# Tuning a nanobody against holo-[acyl-carrier-protein] synthase

The only tryptophan in this binding site sits on a loop, next to helices that mix hydrophobic and charged side chains. The target is holo-[acyl-carrier-protein] synthase from the Terrabacteria group (possibly one domain of it), and the binder is a 121-residue nanobody. All structures and binding effects here come from computation, not measurement.

Target sequence: MIRAIGVDIADLSRLKKVWQKHPERFLYRHFTPEEIKYCRAKIDPLESIAARFAAKEAFQKCWPENHGWQDVWVEMEGVKPKLKFSAKITKAMQEDNLVAHLSLSHDKDHAIAMVVLEELV

Starting nanobody: QVQLQESGGGLVQAGGSLRLSCAASGRDFSLLRMGWYRQAPGKERELVATIDILGMTEYADSVRGRFTIARDNAKNTVYLQMNSLNPEDTAVYYCNARDSPRPPGYVERYWGQGTQVTVSS

In silico complex, binder last:
């Protein structure tokens, strides 16, 4: 059963401006060291960073409790992006029998993320 | 630390407009998620609008199309333009900032003192 859906769009030009104004603090405040390492290895890191920002925002819209930017991150399983969670969120998801599904897309101007929170029966 | 000061509240006739302002002090305003909440007498505080660090906005259904949230990072200020006001909009309006410092699971929220908006019929 679908418990919740969250969607978010990140404007690449606006993200670039924030990142340029705060070249270290933007990254280290919003992303894990592993996310930063992965994204910096890309030819165009901006798209990968924007997708991860949108993913964290999309998850926030479907998760009922407050959490931090570092409590949710994206890891690649092969070519598929997956959401990963801190121990606190992982435990809460397990207790409620929840799984999260992530889909990412982008063009030259925007990145979009969709999160579906599913309750397993 | 972030300190927030609201202004622009007052008495207005139904159908009128007001613009609320929230001046922020402290570090890195452009890295804060900003929002407006309101609380009418005898009711719980409710979300009105949010704006993220990329300028993406969300609105409560009751204000969508009538209210506009905006930010000016050069002035460390967030605004709420309120049009087509009705008596149900009467409330104390609070500015909110969200910061999510480490460790994971910790979220700091900052609130202003509030500004009264009263809409007469």
């Amino acid at each position: 059963m679908i418990r919740a859906i969250g969607v978010d769009i990140a404007d690449l030009s606006r993200l670039k401006k924030v990142w340029q104004k705060h070249p270290e603090r933007f990254l280290y405040r919003h992303f894990t060291p592993e996310e930063i390492k992965y994204c910096r290895a890309k030819i165009d890191p901006l798209e990968s960073i924007a997708a991860r920002f949108a993913a964290k925002e999309a998850f926030q819209k479907c998760w009922p409790e407050n959490h931090g930017w570092q409590d949710v991150w994206v890891e690649m399983e092969g070519v598929k992006p997956k959401l990963k969670f801190s121990a606190k969120i992982t435990k809460a998801m397990q207790e409620d029998n929840l799984v999260a599904h992530l889909s990412l897309s982008h063009d030259k101007d925007h990145a979009i993320a969709m999160v579906v929170l599913e309750e397993l029966v | 630390q972030v300190q927030l000061q609201e202004s622009g509240g007052g008495l207005v006739q139904a159908g009128g407009s007001l613009r609320l302002s929230c001046a922020a002090s402290g570090r890195d305003f452009s890295l804060l998620r900003m929002g407006w909440y309101r609380q009418a007498p005898g009711k719980e505080r409710e979300l009105v609008a949010t704006i993220d660090i990329l300028g993406m906005t969300e609105y409560a259904d009751s204000v969508r199309g009538r209210f506009t949230i905006a930010r000016d990072n050069a002035k460390n200020t967030v605004y709420l333009q309120m049009n087509s006001l009705n008596p149900e909009d009467t409330a104390v309006y609070y500015c909110n900032a969200r910061d999510s410092p480490r460790p994971p699971g910790y979220v700091e929220r900052y609130w202003g003192q509030g500004t009264q908006v009263t809409v007469s019929s």

Numbering is sequential along each chain and follows no antibody scheme. Each step mutates the baseline, meaning the best design so far, and is compared with it.

## Step 1: Leu31His

With Leu31His in place, the binder is predicted to underperform the baseline. In CDR1, Leu31 rests against the target's His22, Arg25, Phe26 and Arg29. The histidine variant has no reliable pose, so its contacts are unknown. A flat, polar ring may suit this niche less well than a branched hydrocarbon. Leucine stays.

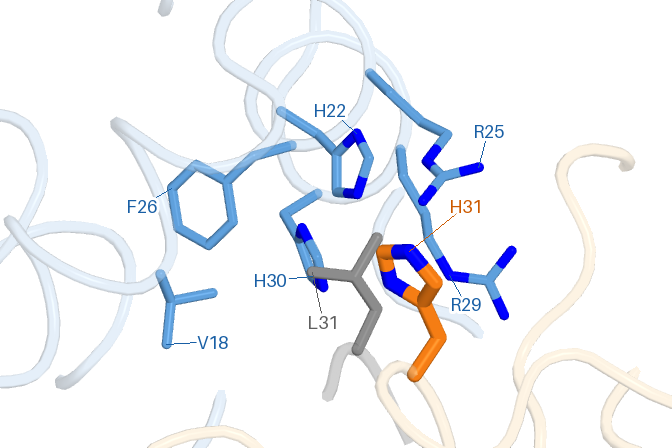
Leu31His near the target's His22, Arg25, Phe26 and Arg29, with the old side chain gray, the new one orange and target residues blue. In every panel, a dashed line is a polar contact in that particular model; the discussion ignores those that don't recur across predictions.

## Step 2: Pro104Asn

As long as Pro104Asn is included, the binder is expected to outbind the baseline. Neither residue at this CDR3 position touches the target consistently, and the binder's Met56 loses its contact with target Ile9, so the contacts don't explain the gain. Removing proline's backbone restriction may let the loop settle differently. Asn104 joins the baseline.

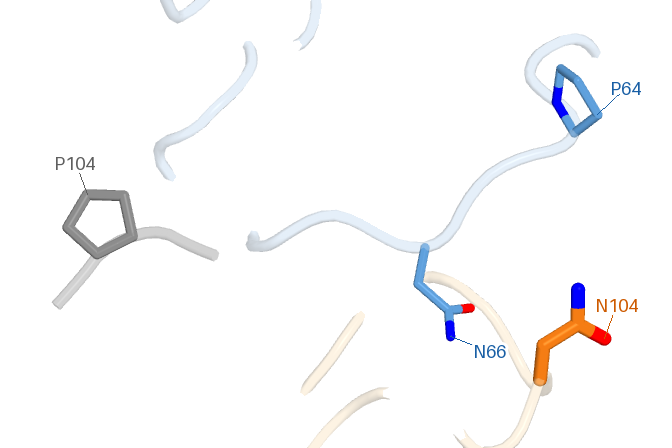
Pro104Asn near the target's Pro64 and Asn66, with the old binder laid onto the new pose.

## Step 3: Ser30Trp

Predicted binding by the Ser30Trp variant surpasses that of the baseline. The CDR1 serine hydrogen-bonds to target His22, whereas tryptophan lies across the target's Val18, His22, Arg25 and Phe26. The pose shifts: binder Arg33 reaches target Trp69 and binder Leu54 reaches target Val18, while binder Asp28 loses its salt bridge to target Arg29.

Covering this partly hydrophobic helical surface with a broad indole ring is probably worth more than the lost polar contacts. Trp30 is carried forward.

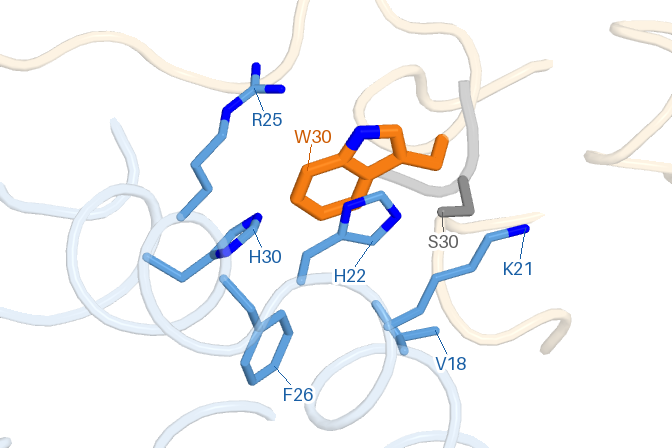
Ser30Trp with the target's Val18, His22, Arg25 and Phe26.

## Step 4: Ile53Tyr

Carrying Ile53Tyr, the binder is predicted to attach much less firmly. Ile53, in CDR2, nestles against the target's His30 and Phe53. With tyrosine, no convincing pose emerges. Aromatic neighbors don't guarantee room for another ring, and this spot may be shaped for a compact side chain. Isoleucine stays.

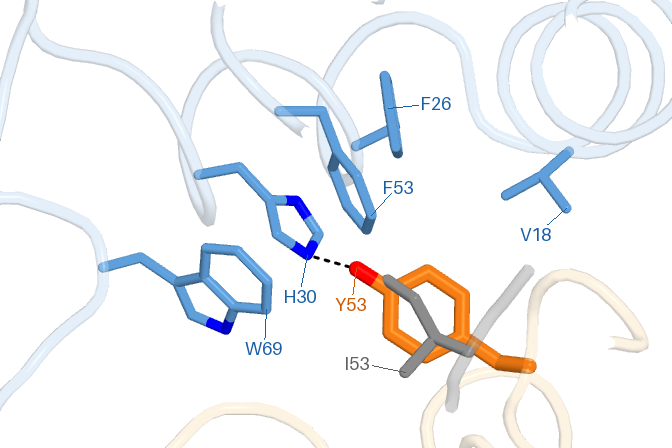
Ile53Tyr with the target's Phe26, His30, Phe53 and Trp69.

## Step 5: Ile53Tyr/Leu54Tyr

Introducing Ile53Tyr/Leu54Tyr sharply lowers the predicted affinity. Besides the Ile53 contacts, this puts at stake the packing of binder Leu54 against the target's Leu15, Val18 and Phe53, and its backbone hydrogen bond to target Arg14. The pose is again unreliable. The second tyrosine does not rescue the first, but this pair cannot show what it does alone. Neither is kept.

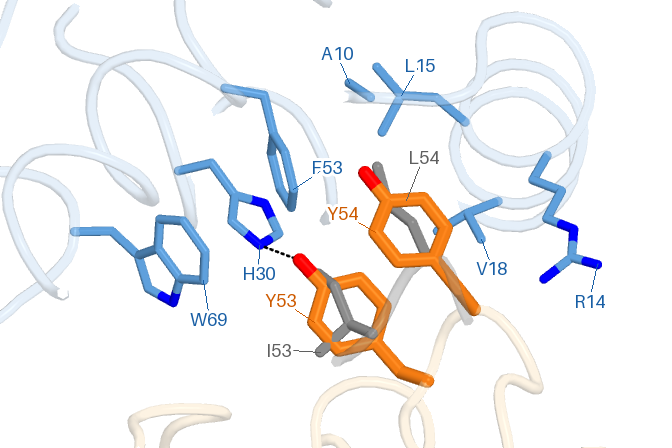
Ile53Tyr/Leu54Tyr with the target's Arg14, Leu15, Val18, His30 and Phe53.

## Step 6: Leu31Phe

With Leu31Phe in place, the modelled binder underperforms the baseline. In the current pose, Leu31 touches only target Arg29. Phenylalanine extends that to the target's Val18, His22, Arg25, Phe26 and His30.

Its neighbors pay for this. Binder Trp30 loses target Arg25 and Phe26 while picking up Lys21, and binder Leu54 trades target Val18 for Arg14. The new ring seems to compete for surface that is already well covered, so the mutation is dropped.

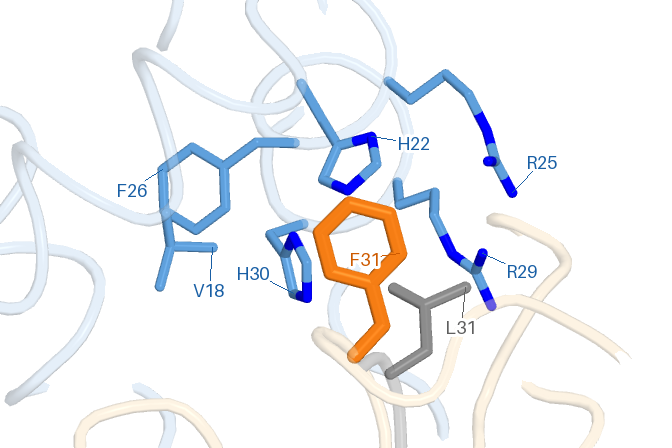
Leu31Phe with the target's Val18, His22, Arg25, Phe26, Arg29 and His30.

## Step 7: Asp52Glu

As long as Asp52Glu is included, the binder is expected to fall far short of the baseline. This CDR2 aspartate sits near two like charges, the target's Asp8 and Glu57. Glutamate stays close only to Glu57, and binder Arg33 loses contact with target Trp69.

Those changes hardly explain so large a drop. The longer side chain keeps the negative charge and may disturb the local fit. Aspartate remains.

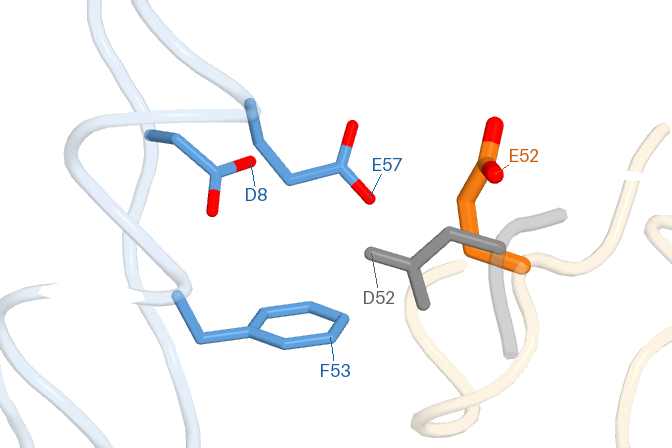
Asp52Glu with the target's Asp8, Phe53 and Glu57.

## Step 8: Leu54Tyr

Computed binding by the Leu54Tyr variant trails far behind that of the baseline. It yields no dependable pose, so each tyrosine from step 5 is damaging on its own in the predictions. The hydrophobic patch formed by the target's Leu15, Val18 and Phe53 probably accommodates leucine better than a longer ring with a polar tip. Leu54 stays.

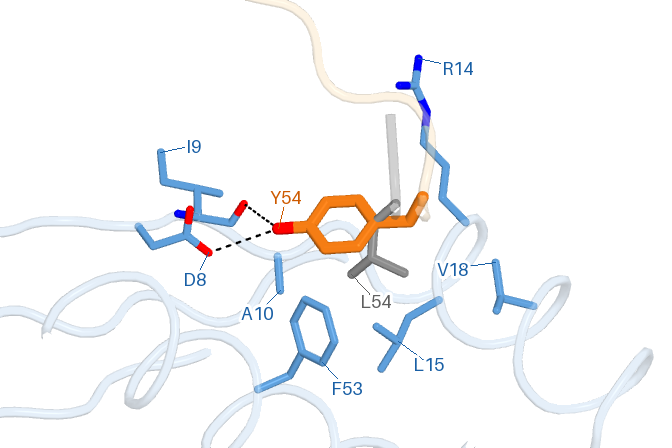
Leu54Tyr with the target's Arg14, Leu15, Val18 and Phe53.

## Step 9: Ser100Arg/Pro103Gly

Carrying Ser100Arg/Pro103Gly, the binder is predicted to attach more firmly. In CDR3, Ser100 offers only a backbone hydrogen bond to target Arg29. Arginine keeps it and adds another to target Trp69. It also hydrogen-bonds to the target's Gln60 and His67, including the His67 backbone, and lies along Gln60, His67, Gly68 and Trp69. Binder position 103 gives up proline's packing on target Gln70, with glycine just grazing target Gly68 and Asp71.

The binder's Pro101 and Arg102 now form backbone-to-backbone hydrogen bonds with target Trp69, and Arg102 reaches the backbone of target Tyr28, although binder Arg33 loses its Trp69 contact. Arginine's reach and glycine's flexibility could both help the two loops pair up, but their contributions can't be separated. Both enter the baseline.

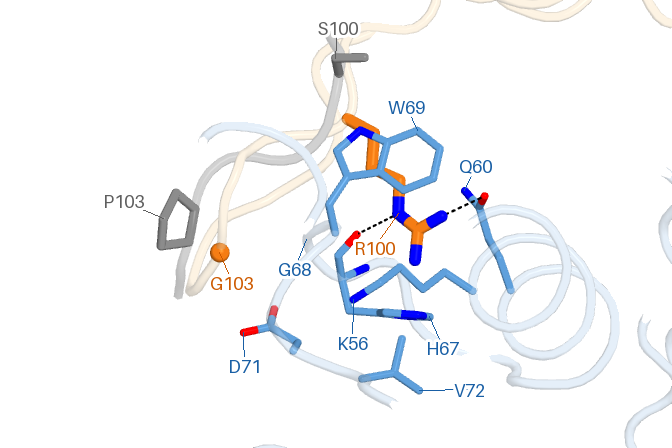
Ser100Arg/Pro103Gly with the target's Gln60, His67, Gly68, Trp69 and Asp71.

## Step 10: Trp30Ser

Introducing Trp30Ser lowers the predicted affinity. This reversal restores the hydrogen bond to target His22 but removes the ring's coverage of target Val18, His22, Arg25 and Phe26. Binder Leu31 regains target His22 and Arg25, apparently without making up the difference, and binder Arg100 stops packing against target His67. Tryptophan is thus favored in two backgrounds, and it stays.

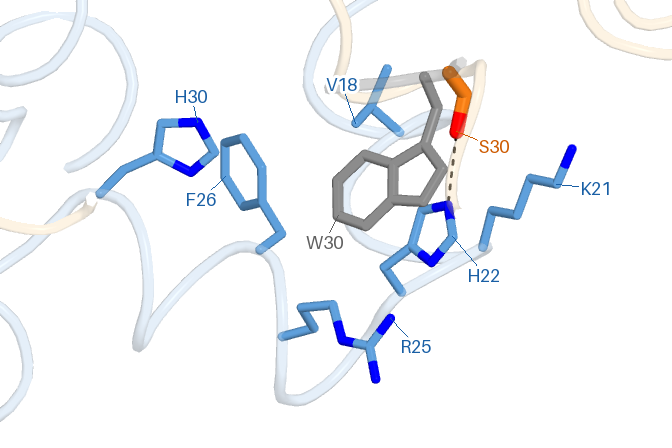
Trp30Ser with the target's Val18, His22, Arg25 and Phe26.

## Step 11: Leu31Phe/Leu54Asp

With Leu31Phe/Leu54Asp in place, the binder is predicted to do far worse than the baseline. Phe31 again spreads over the helical surface, and binder Trp30 again loses target Arg25 and Phe26. Asp54 still touches target Leu15 and Phe53, but loses Val18 and brings a negative charge near target Asp8.

A carboxylate on a hydrophobic patch beside another acid is plausibly costly, though Asp54 is not tested alone. A new salt bridge from binder Arg100 to target Glu57 does not compensate, and both mutations are dropped.

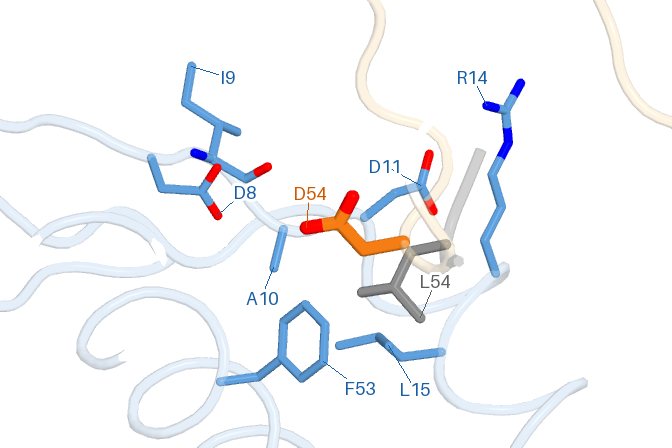
Leu54Asp with the target's Asp8, Arg14, Leu15 and Phe53.

## Step 12: Trp30Gln/Arg100Leu

As long as Trp30Gln/Arg100Leu is included, the binder is expected to lag far behind the baseline. No trustworthy pose is found. Glutamine lacks the broad ring that covers the target's Val18 and Phe26, and leucine cannot make arginine's side-chain hydrogen bonds to target Gln60 and His67. Either loss could matter, and neither mutation is kept.

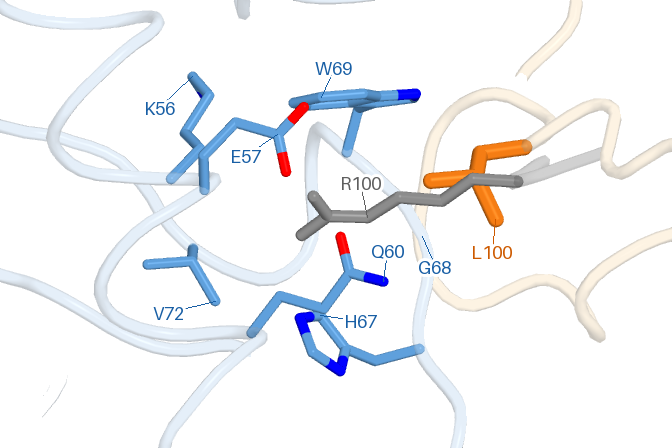
Arg100Leu with the target's Gln60, His67, Gly68 and Trp69.

## Step 13: Arg102Pro

Predicted binding by the Arg102Pro variant resembles that of the baseline. Proline gives up arginine's hydrogen bond to the target Tyr28 backbone and its packing on target Gln70, and leans on target Arg29 instead. The backbone hydrogen bonds to target Trp69 and Gln70 survive, which suggests that the main chain matters most at this CDR3 position. With no clear gain, Arg102 remains.

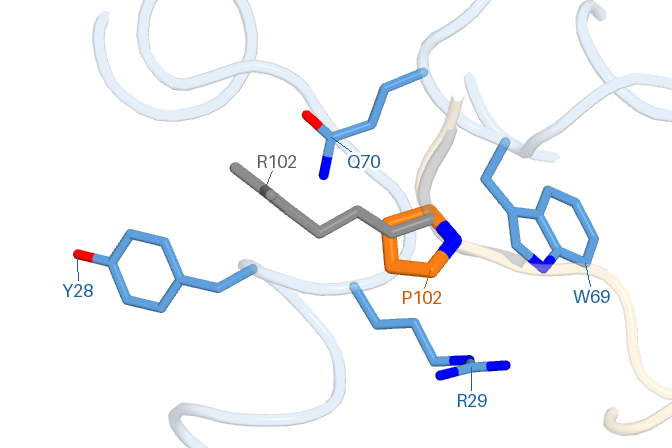
Arg102Pro with the target's Tyr28, Arg29, Trp69 and Gln70.

## Step 14: Leu31Val/Gly103Pro

Carrying Leu31Val/Gly103Pro, the binder is expected to attach far less firmly. Valine keeps leucine's contact with target Arg29, and proline recovers its packing on target Gln70. The larger change is at binder Arg100, which gains a salt bridge to target Glu57 but loses its hydrogen bonds to target Arg29 and His67.

A stiffer CDR3 may pull the arginine out of position, although the shorter valine could also contribute. The baseline is unchanged.

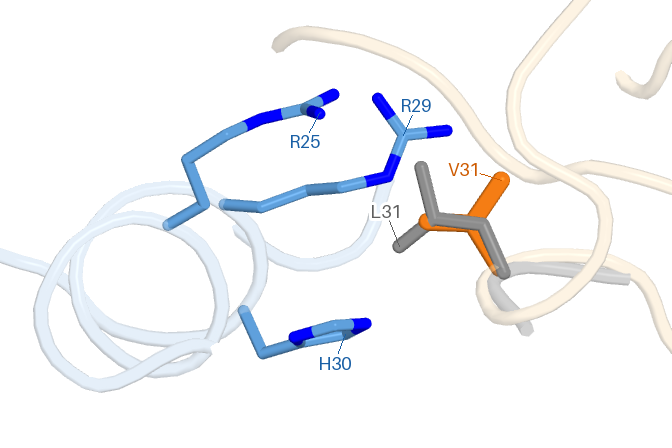
Leu31Val with the target's Arg25, Arg29 and His30.

## Step 15: Gly55Ala

Introducing Gly55Ala leaves the predicted affinity about where it is. Both residues at this CDR2 position hydrogen-bond to target Arg14 through the backbone. The added methyl group seems to be tolerated without contributing anything, so glycine stays.

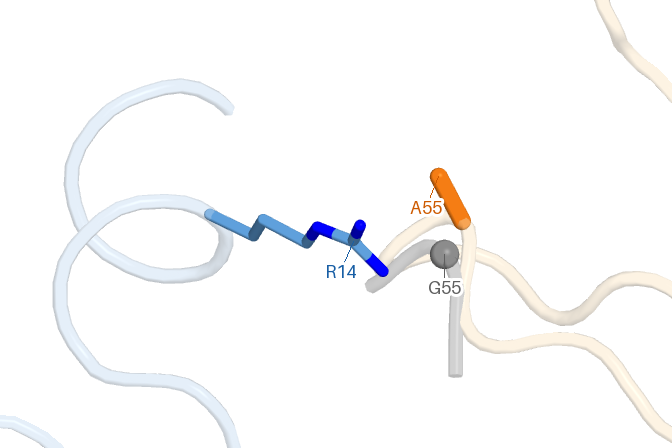
Gly55Ala with the target's Arg14.

## Step 16: Val107Thr

With Val107Thr in place, the modelled binder roughly matches the baseline. These two side chains have nearly the same shape, and both rest against target Asn66 from CDR3. Threonine's hydroxyl finds no new hydrogen bond to the target. Valine is retained.

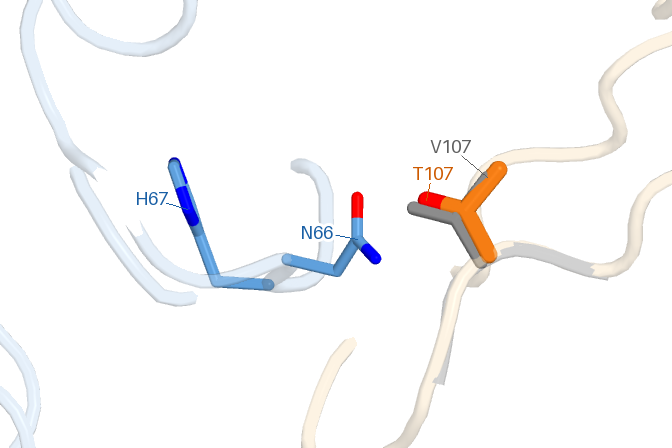
Val107Thr with the target's Asn66 and His67.

## Step 17: Leu31Arg

As long as Leu31Arg is included, the binder is predicted to underperform the baseline by a wide margin. Leucine's contact with target Arg29 gives way to an uncertain pose. A long, positive side chain beside the target's Arg25 and Arg29 probably adds repulsion to the fit problems suggested by histidine and phenylalanine. Leu31 stays.

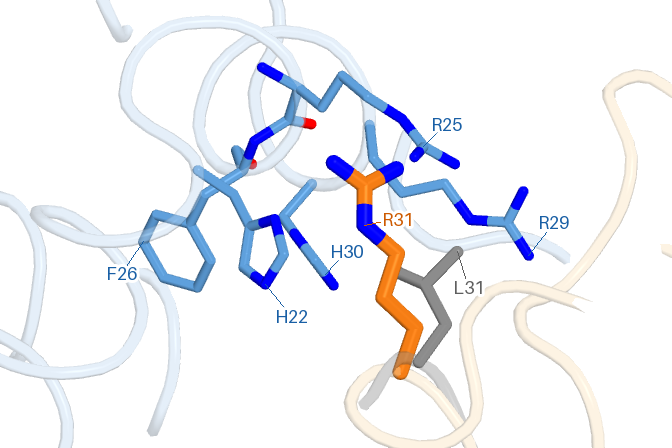
Leu31Arg near the target's His22, Arg25, Phe26 and Arg29, with the variant laid onto the earlier design's pose.

## Step 18: Ile53Gly/Gly103Asp

Computed binding by the Ile53Gly/Gly103Asp variant falls far below that of the baseline. No credible pose is obtained. Glycine removes the side chain that meets target His30 and Phe53, while aspartate restricts CDR3 and may put a negative charge near target Asp71. The blame can't be divided, and both are discarded.

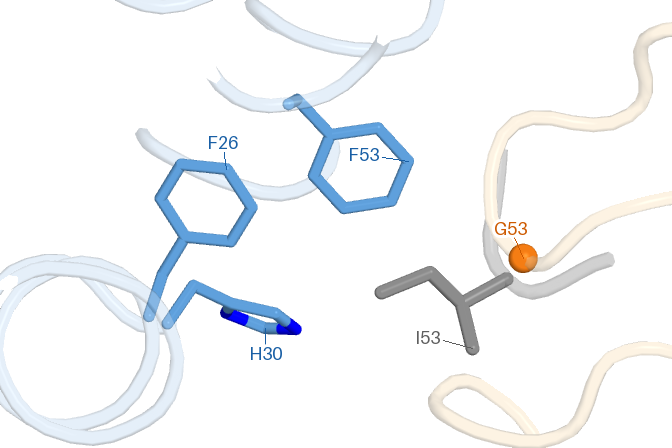
Ile53Gly with the target's Phe26, His30 and Phe53.

## The resulting design

The best design is the one from step 9, carrying Ser30Trp/Ser100Arg/Pro103Gly/Pro104Asn. It is predicted to bind far better than the starting nanobody, with a confidently modelled interface.

Final nanobody: QVQLQESGGGLVQAGGSLRLSCAASGRDFWLLRMGWYRQAPGKERELVATIDILGMTEYADSVRGRFTIARDNAKNTVYLQMNSLNPEDTAVYYCNARDRPRGNGYVERYWGQGTQVTVSS

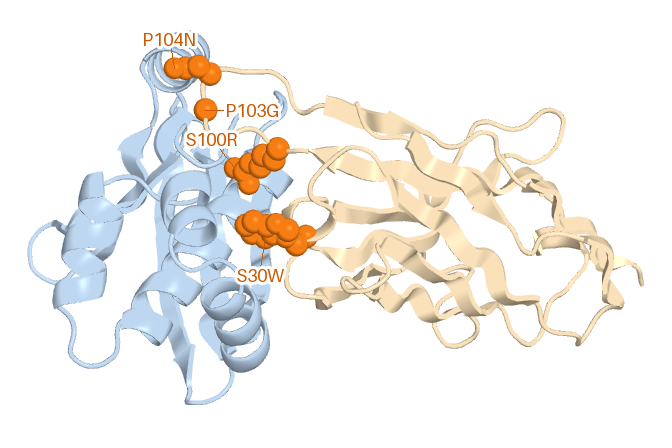
The whole final complex, with the target pale blue, the binder pale orange and the side chains that differ from the start as orange spheres.

## What this target wants from a binder

On the helical surface, the predictions favor a large aromatic at binder position 30, covering the target's Val18, His22, Arg25 and Phe26. Beside it they favor medium-sized aliphatic residues: Leu31 against target Arg29, Ile53 against target His30 and Phe53, and Leu54 against target Leu15, Val18 and Phe53.

At the target's Trp69 loop, they favor a CDR3 that pairs backbone to backbone, with Arg100 reaching target Gln60 and His67. That arginine is supported only in combination with Gly103. Asparagine is preferred to proline at binder position 104, while positions 55, 102 and 107 each tolerate the one substitution tried. Salt bridges from the binder's Asp28, Arg33, Glu58 and Asp99 to the target's Arg25, Glu57, Lys61 and Arg29, respectively, complete the modelled interface, though none is tested directly.

The predictions argue against rings at binder positions 31, 53 and 54, a positive charge at 31, glutamate in place of Asp52 and, less certainly, an acid at 54. Extra contacts at one position are not favored when they displace a neighbor that already fits well.